Nanobody mutations against Ppd6

Target, bacterial Ppd6: MDLTDQRVVFTGTLQQMTRTQAIGLVHSLNGHCQSSVTSKTNFLVCGQYSKSLFDDSLYTKKEQTARDLIALGHEITILSEVEFYALISQQLKEWQRYL

Starting nanobody, numbered sequentially along the chain: QVQLQESGGGLVQAGGSLRLSCAASGGTLSRALAAWFRQAPGKAREFAAGIRPFTDATDYEDSVKGRFTISRDNAKNTMYLQMNSLKPEDTAVYYCAAVRITAGVKLPEPEKYSYWGKGTQVTVSS

Here is the predicted structure of the unmutated complex.
């Protein structure tokens, strides 16, 4: 289980890195980034988003789209920033083992 | 759609052990938040143990801590519940459950799980 050939979408703001850095990281691990959620998306990574009094949305548009597709039976996983780093850490450990 | 099938239930003497299995088909369990819930006769379904994807962080109901161990075999697309030092109070139907929406979801929240098995009976005699 790793990011190889996986399609990744980001939503919200990551705490530890920029969007550009996160995209580069996914590419370095042989994954692919998308700008929008589709039925072929494998992962949606959720960072922080505004929770002001003027933001009535429970979810970002990307997250709502992913939730709708999961309800239709598509294999999309919605994960936190922490879980994204755990997946990367596991993949790097596997790479070490093959050397 | 993901289908979950429990196995390994049965009758066991108090102090004994059982290992429950939850095999998944039609979807990958390793990318899911997964849990075991149980329902004793006349009671509501309650959380027993859960495991998060990727971090492998686990949580257990207080009454089973130290006796039950949840684990996952990604190659077999199967989740396990090892139940040791069984007590008559552990008698219940045990259900496996899973969900692919893991961000912002806590393990003991049954309403958050999308997929459920049909359950397996565990009976612990004195």
């Amino acid at each position: 289980m790793d990011l190889t050939d996986q399609r990744v979408v980001f939503t919200g703001t990551l705490q530890q890195m920029t969007r550009t850095q996160a995209i580069g990281l996914v590419h370095s691990l042989n994954g692919h980034c998308q700008s929008s959620v589709t039925s072929k998306t494998n992962f949606l990574v959720c960072g922080q988003y505004s929770k002001s009094l003027f933001d009535d949305s429970l979810y970002t548009k990307k997250e709502q789209t992913a939730r709708d597709l999961i309800a239709l039976g598509h294999e999309i996983t919605i994960l936190s920033e922490v879980e994204f780093y755990a997946l990367i850490s596991q993949q790097l450990k596997e790479w070490q083992r093959y050397l | 759609q993901v289908q979950l099938q429990e196995s390994g239930g049965g009758l066991v003497q108090a102090g004994g052990s059982l290992r429950l299995s939850c095999a998944a088909s039609g979807g990958t369990l390793s990318r899911a938040l997964a849990a075991w819930f149980r329902q004793a006769p006349g009671k509501a379904r309650e959380f027993a143990a859960g495991i998060r994807p990727f971090t492998d962080a686990t949580d257990y109901e207080d009454s089973v801590k130290g006796r039950f161990t949840i684990s996952r075999d990604n190659a077999k697309n199967t989740m396990y519940l090892q139940m040791n030092s069984l007590k008559p109070e552990d008698t219940a139907v045990y259900y496996c459950a899973a969900v692919r929406i893991t961000a912002g979801v806590k393990l003991p929240e049954p309403e958050k799980y999308s997929y459920w098995g049909k359950g397996t009976q565990v009976t612990v005699s004195s």

All structures were computed, and the binding outcomes are predictions from those models rather than measurements.

Mutant 1. Nanobody mutations D56G and R100L ranked far worse than the starting design, which served as the reference. R100 in CDR3 had formed a salt bridge with target E75 and hydrogen bonds with target T77 and I78, while D56 in CDR2 had no lasting contact. Leucine cannot form a salt bridge and glycine can loosen a loop, but the mutant had no reliable pose and neither effect was isolated.

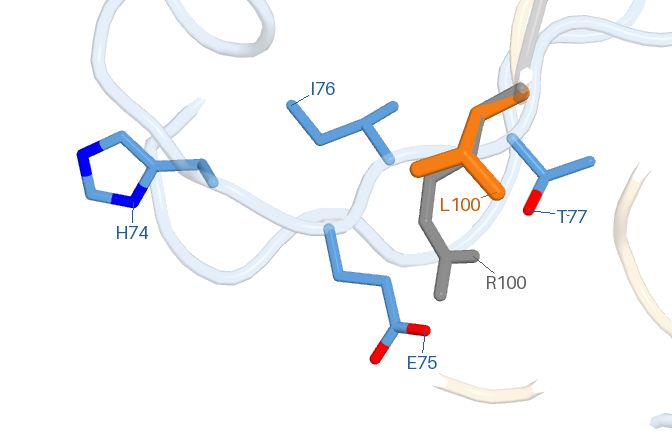
R100L near target E75 and T77, with the old side chain in gray, the new one in orange and target residues in blue. Dashes in these pictures mark polar contacts in a single prediction; a bond that most other predictions lack is treated as absent in the text.

Mutant 2. P53E, F54L and T102N together were predicted to diminish binding sharply. In CDR2, P53 had grazed target E83, and F54 had rested against target M1, T77, L79, E83 and L87. T102 in CDR3 had hydrogen-bonded to target I78 and E83. No dependable complex emerged; charge repulsion near E83 and the loss of the aromatic ring were both possible causes.

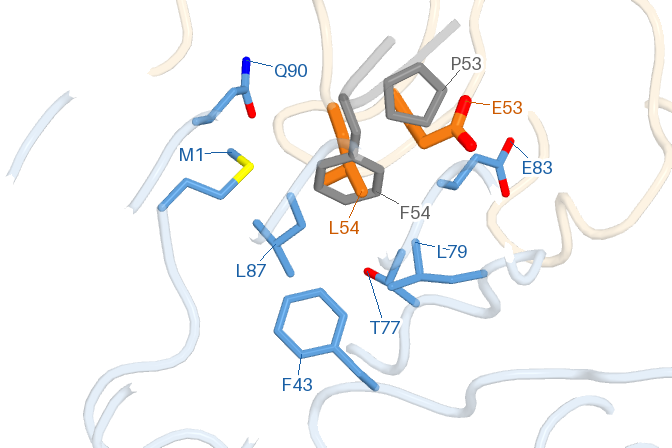
F54L and P53E near target M1, L79, E83 and L87.

Mutant 3. With I101L alone, the nanobody was much less likely to bind, by the model. I101 in CDR3 had packed against target R67, I70 and I78, and its replacement left the pose uncertain. Leucine is equally large and similarly hydrophobic, so the site probably depended on the shape of isoleucine, whose branch near the backbone also favors an extended chain.

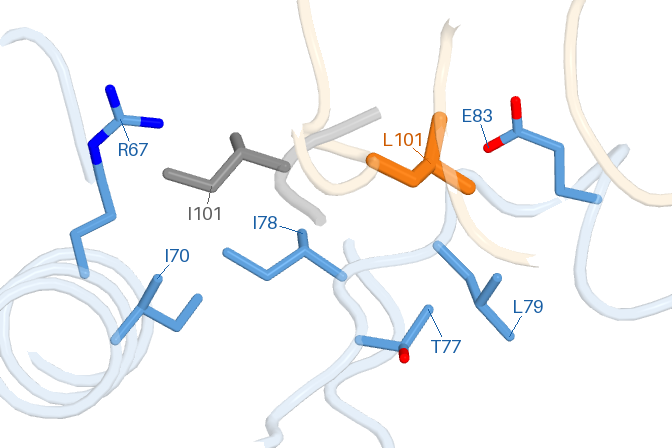
I101L near target R67, I70 and I78.

Mutant 4. The modelled interface deteriorated severely with F54N. The phenyl ring had covered a largely hydrophobic patch that included target M1, L79 and L87. A small polar amide is poorly suited to such a surface, which may explain why no convincing pose was found.

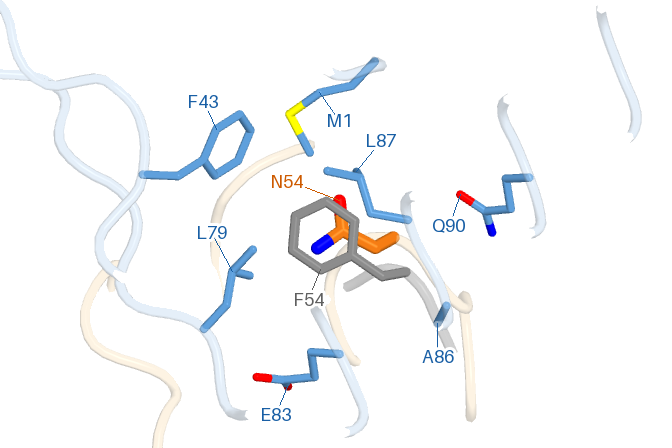
F54N near target M1, L79 and L87.

Mutant 5. T102S ranked far better and became the reference. Serine kept the backbone pairing with target I78 and the hydrogen bond to target E83, though a second bond to the I78 backbone disappeared. In CDR2, F54 left target E83, P53 settled against it, and T55 gained contact with target E83 and A86. Removing the methyl group while keeping the hydroxyl perhaps let both loops seat more comfortably.

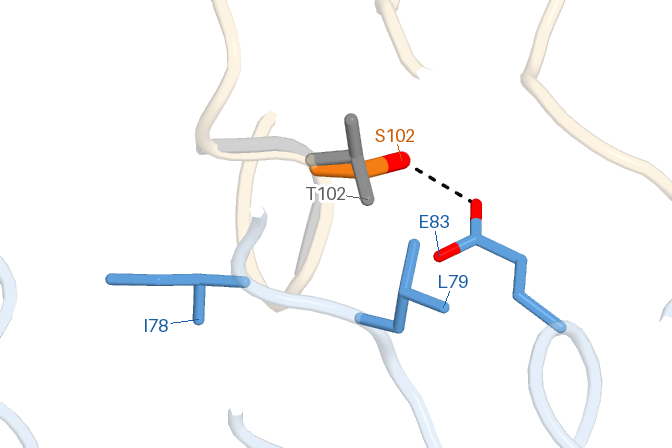
T102S near target I78, L79 and E83.

Mutant 6. Adding S30G and P108D was predicted to boost binding, and both were carried forward into the new reference. Position 30 in CDR1 only brushed target M1 before and after, and position 108 in CDR3 had no persistent contact in either form. The contacts did not explain the gain.

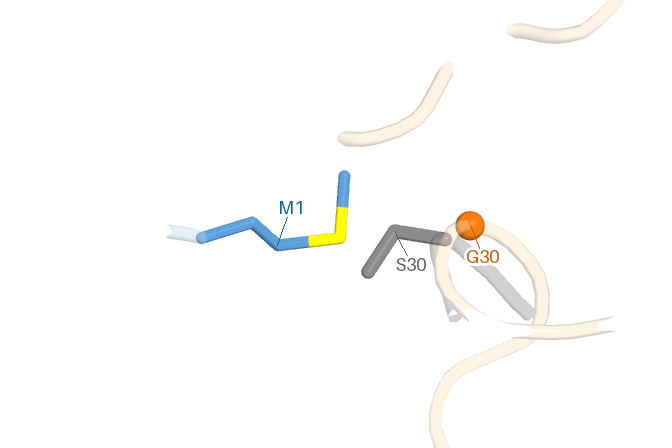
S30G beside target M1.

Mutant 7. R100S with I101Y left the nanobody far less likely to bind, by the model. The pair removed the salt bridge to target E75 and put a bulky ring where isoleucine had fitted against target R67, I70 and I78. The pose could not be established. Since even leucine had been poorly tolerated at 101, tyrosine was a plausible cause, though it was not tested alone.

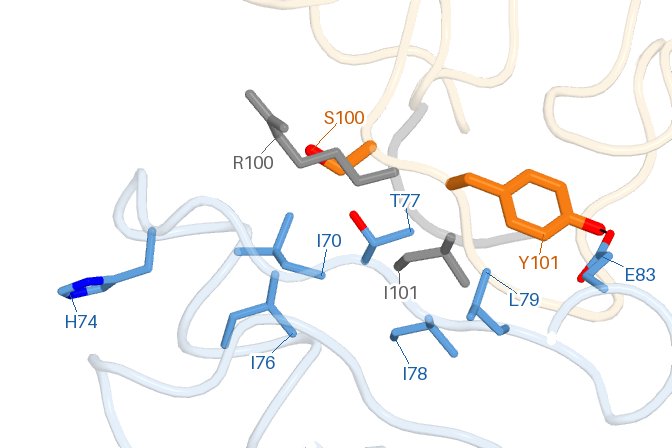
I101Y and R100S near target I70, I76, T77 and I78.

Mutant 8. R31H in CDR1 ranked about level with the reference and was not kept. Histidine preserved the packing on target M1 and F43 but lacked arginine's hydrogen bond to target Q6, and nanobody F54 lost touch with target M1. Those two contacts appeared to matter little here.

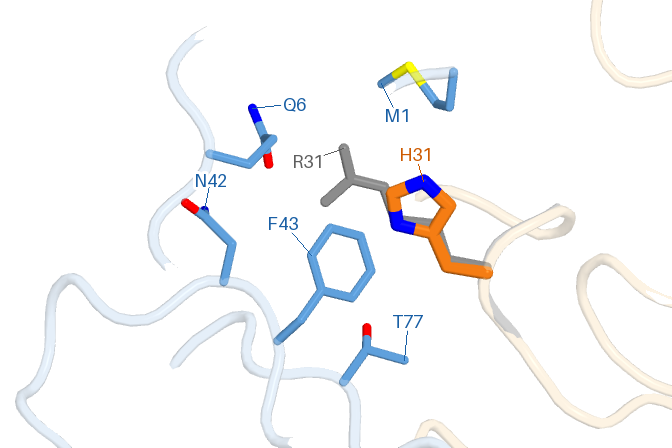
R31H near target M1, Q6 and F43.

Mutant 9. F54L, this time alone, caused a large deterioration in the modelled interface. Leucine kept target L79, L87 and the backbone hydrogen bond to Q90, and touched E83, but no longer reached M1, F43 or A86. Nanobody T55 also lost target A86, and nanobody A103 lost its backbone bond to target I78. Taken with F54N, this suggested that the patch needed the breadth of an aromatic ring as well as hydrophobicity.

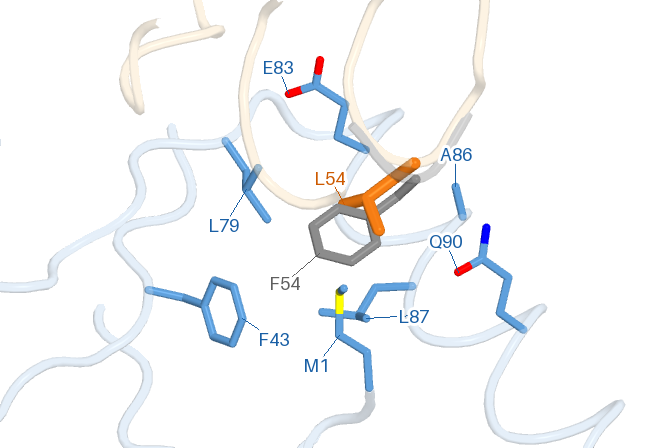
F54L near target M1, F43, L79, A86 and L87.

Mutant 10. The combination of P53R and R100M ranked far below the reference. P53 had packed on target E83, and R100 had lain against target E75 and I76. Arginine at 53 might in principle pair with E83, but it sacrificed proline's compact, rigid ring, while methionine at 100 removed a positive charge. With no trustworthy pose, their effects could not be separated.

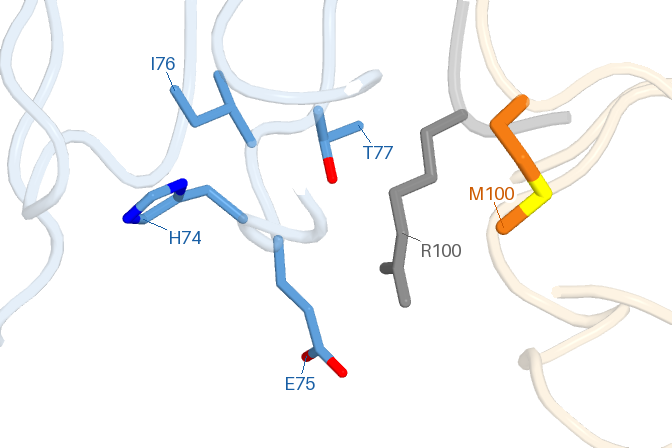
R100M near target E75, I76 and T77.

Mutant 11. A steep drop in binding was predicted for G30Y with P53N. A large ring replaced the glycine at the edge of target M1, and a flexible polar residue replaced the proline on target E83. The model found no settled placement. All three replacements of P53 had fared badly, hinting that proline helped shape CDR2, but each had come with other mutations.

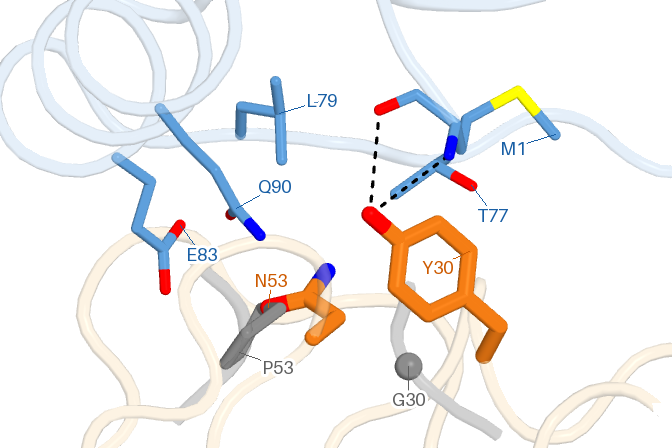
P53N and G30Y near target M1, E83 and Q90.

Mutant 12. A103L in CDR3 ranked worse. Alanine had nestled against target C46, I78, L79 and S80; leucine lost L79 and the backbone bond to I78. Nanobody R52 lost its salt bridge to target E83, nanobody R31 traded target Q6 and F43 for T77, and nanobody F54 gained target T77 and E83. The larger side chain seemed to nudge the whole binder out of position.

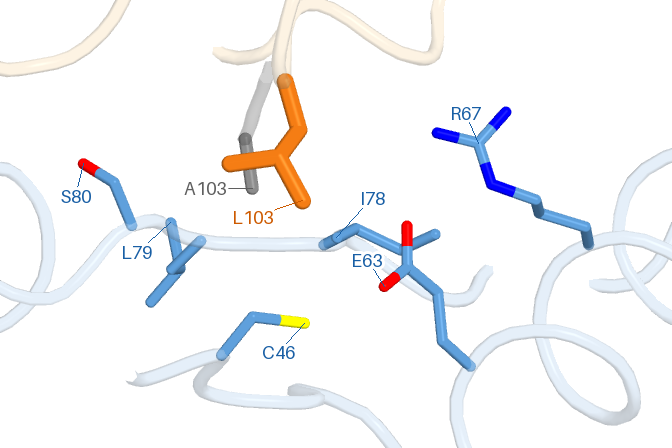
A103L near target C46, I78, L79 and S80.

Mutant 13. By the model, S102R made binding much less likely. Serine had hydrogen-bonded to target I78 and E83, whereas arginine yielded no credible pose despite a charge complementary to E83. As trimming threonine to serine had helped, the space was probably too tight for a long side chain.

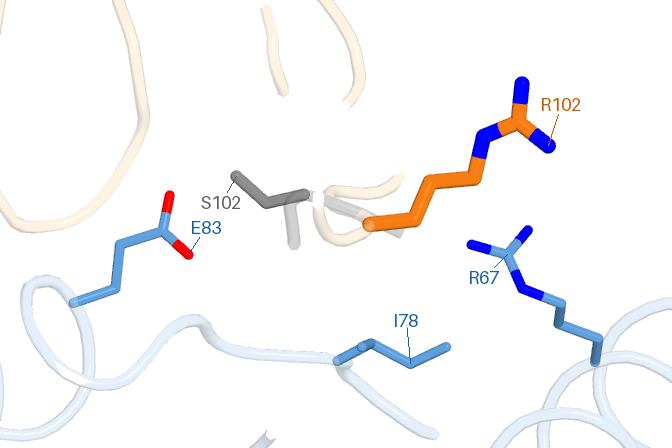
S102R near target R67, I78 and E83.

Mutant 14. The modelled interface improved with V99N, R100Y and P110E, all in CDR3, and this mutant became the reference. Y100 kept the backbone bond to target I78 but gave up the salt bridge to target E75 and the packing on E75 and I76. Positions 99 and 110 had no stable contacts before or after. The contacts did not account for the gain, but the salt bridge was evidently dispensable in this combination, so its loss alone was a doubtful explanation for mutants 1, 7 and 10.

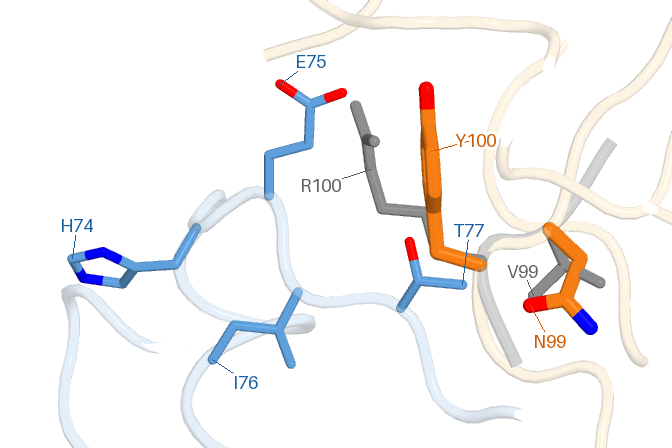
R100Y and V99N near target E75, I76 and T77.

Mutant 15. G30Y and R31Y in CDR1 ranked much worse. Y30 gained packing and a hydrogen bond with target Q90, while Y31 kept target M1 and F43 but lost Q6 and T77. Nanobody S102 gained a bond to the target I78 backbone, yet nanobody F54 lost target M1 and F43, and nanobody A103 stopped packing on I78. The two rings may have disturbed central packing that the new hydrogen bonds could not replace.

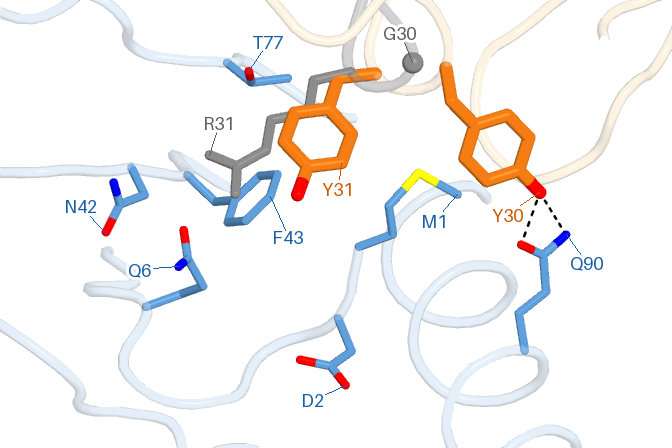
R31Y and G30Y near target M1, Q6, F43 and Q90.

Mutant 16. T55I, S102K and Y115L were predicted to diminish binding greatly. T55 had packed on target V82, E83 and A86, S102 had bonded to target I78 and E83, and Y115 in CDR3 had no regular contact. No pose was well supported. Lysine at 102 echoed the arginine result, making crowding a likely but unisolated cause.

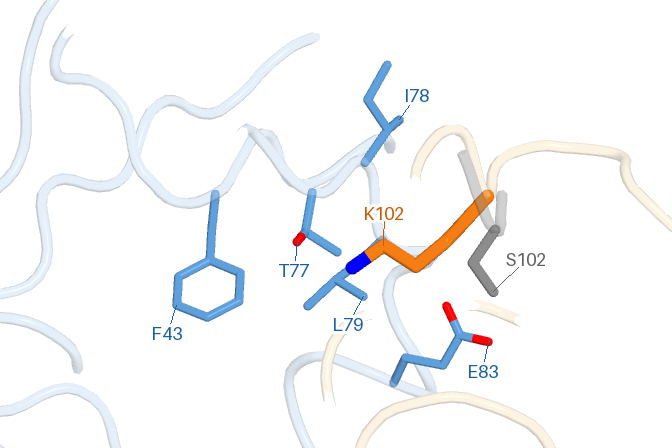
S102K laid onto the reference pose, near target I78, L79 and E83.

Mutant 14 was the best design overall and ranked far above the start, with a confidently predicted interface. It carried S30G, V99N, R100Y, T102S, P108D and P110E.

Final nanobody: QVQLQESGGGLVQAGGSLRLSCAASGGTLGRALAAWFRQAPGKAREFAAGIRPFTDATDYEDSVKGRFTISRDNAKNTMYLQMNSLKPEDTAVYYCAANYISAGVKLDEEEKYSYWGKGTQVTVSS

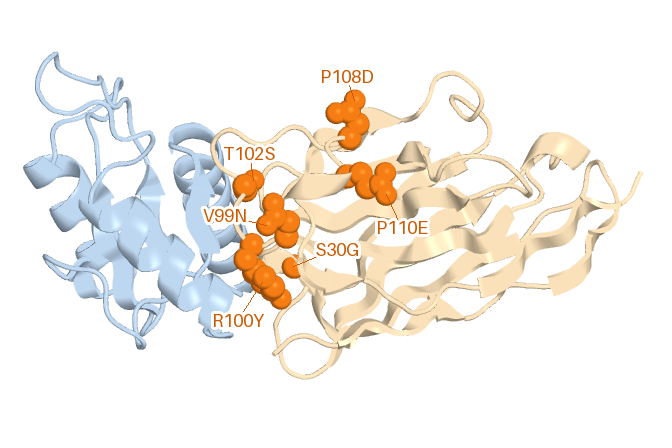
The final complex, with the target in pale blue, the nanobody in pale orange and the mutated side chains as orange spheres.

The predictions favored a binder whose CDR3 backbone paired with target strand residue I78 through positions 100, 102 and 103. Along that stretch they preferred isoleucine at 101 against target R67, I70 and I78, a small hydroxyl-bearing serine at 102 toward target E83, and alanine at 103 against target C46, L79 and S80. Position 100 did not strictly need a positive charge.

In CDR2, the models favored phenylalanine at 54 across target M1, F43, L79, A86 and L87, with R52, P53 and T55 gathered around target E83. In CDR1, arginine and histidine at 31 served about equally against target M1 and F43. The changes to avoid were longer side chains at 102 or 103, leucine at 101, and smaller, nonaromatic residues at 54. Replacing P53, or placing tyrosine at 30 or 101, also looked unfavorable, though these were tested only in combinations.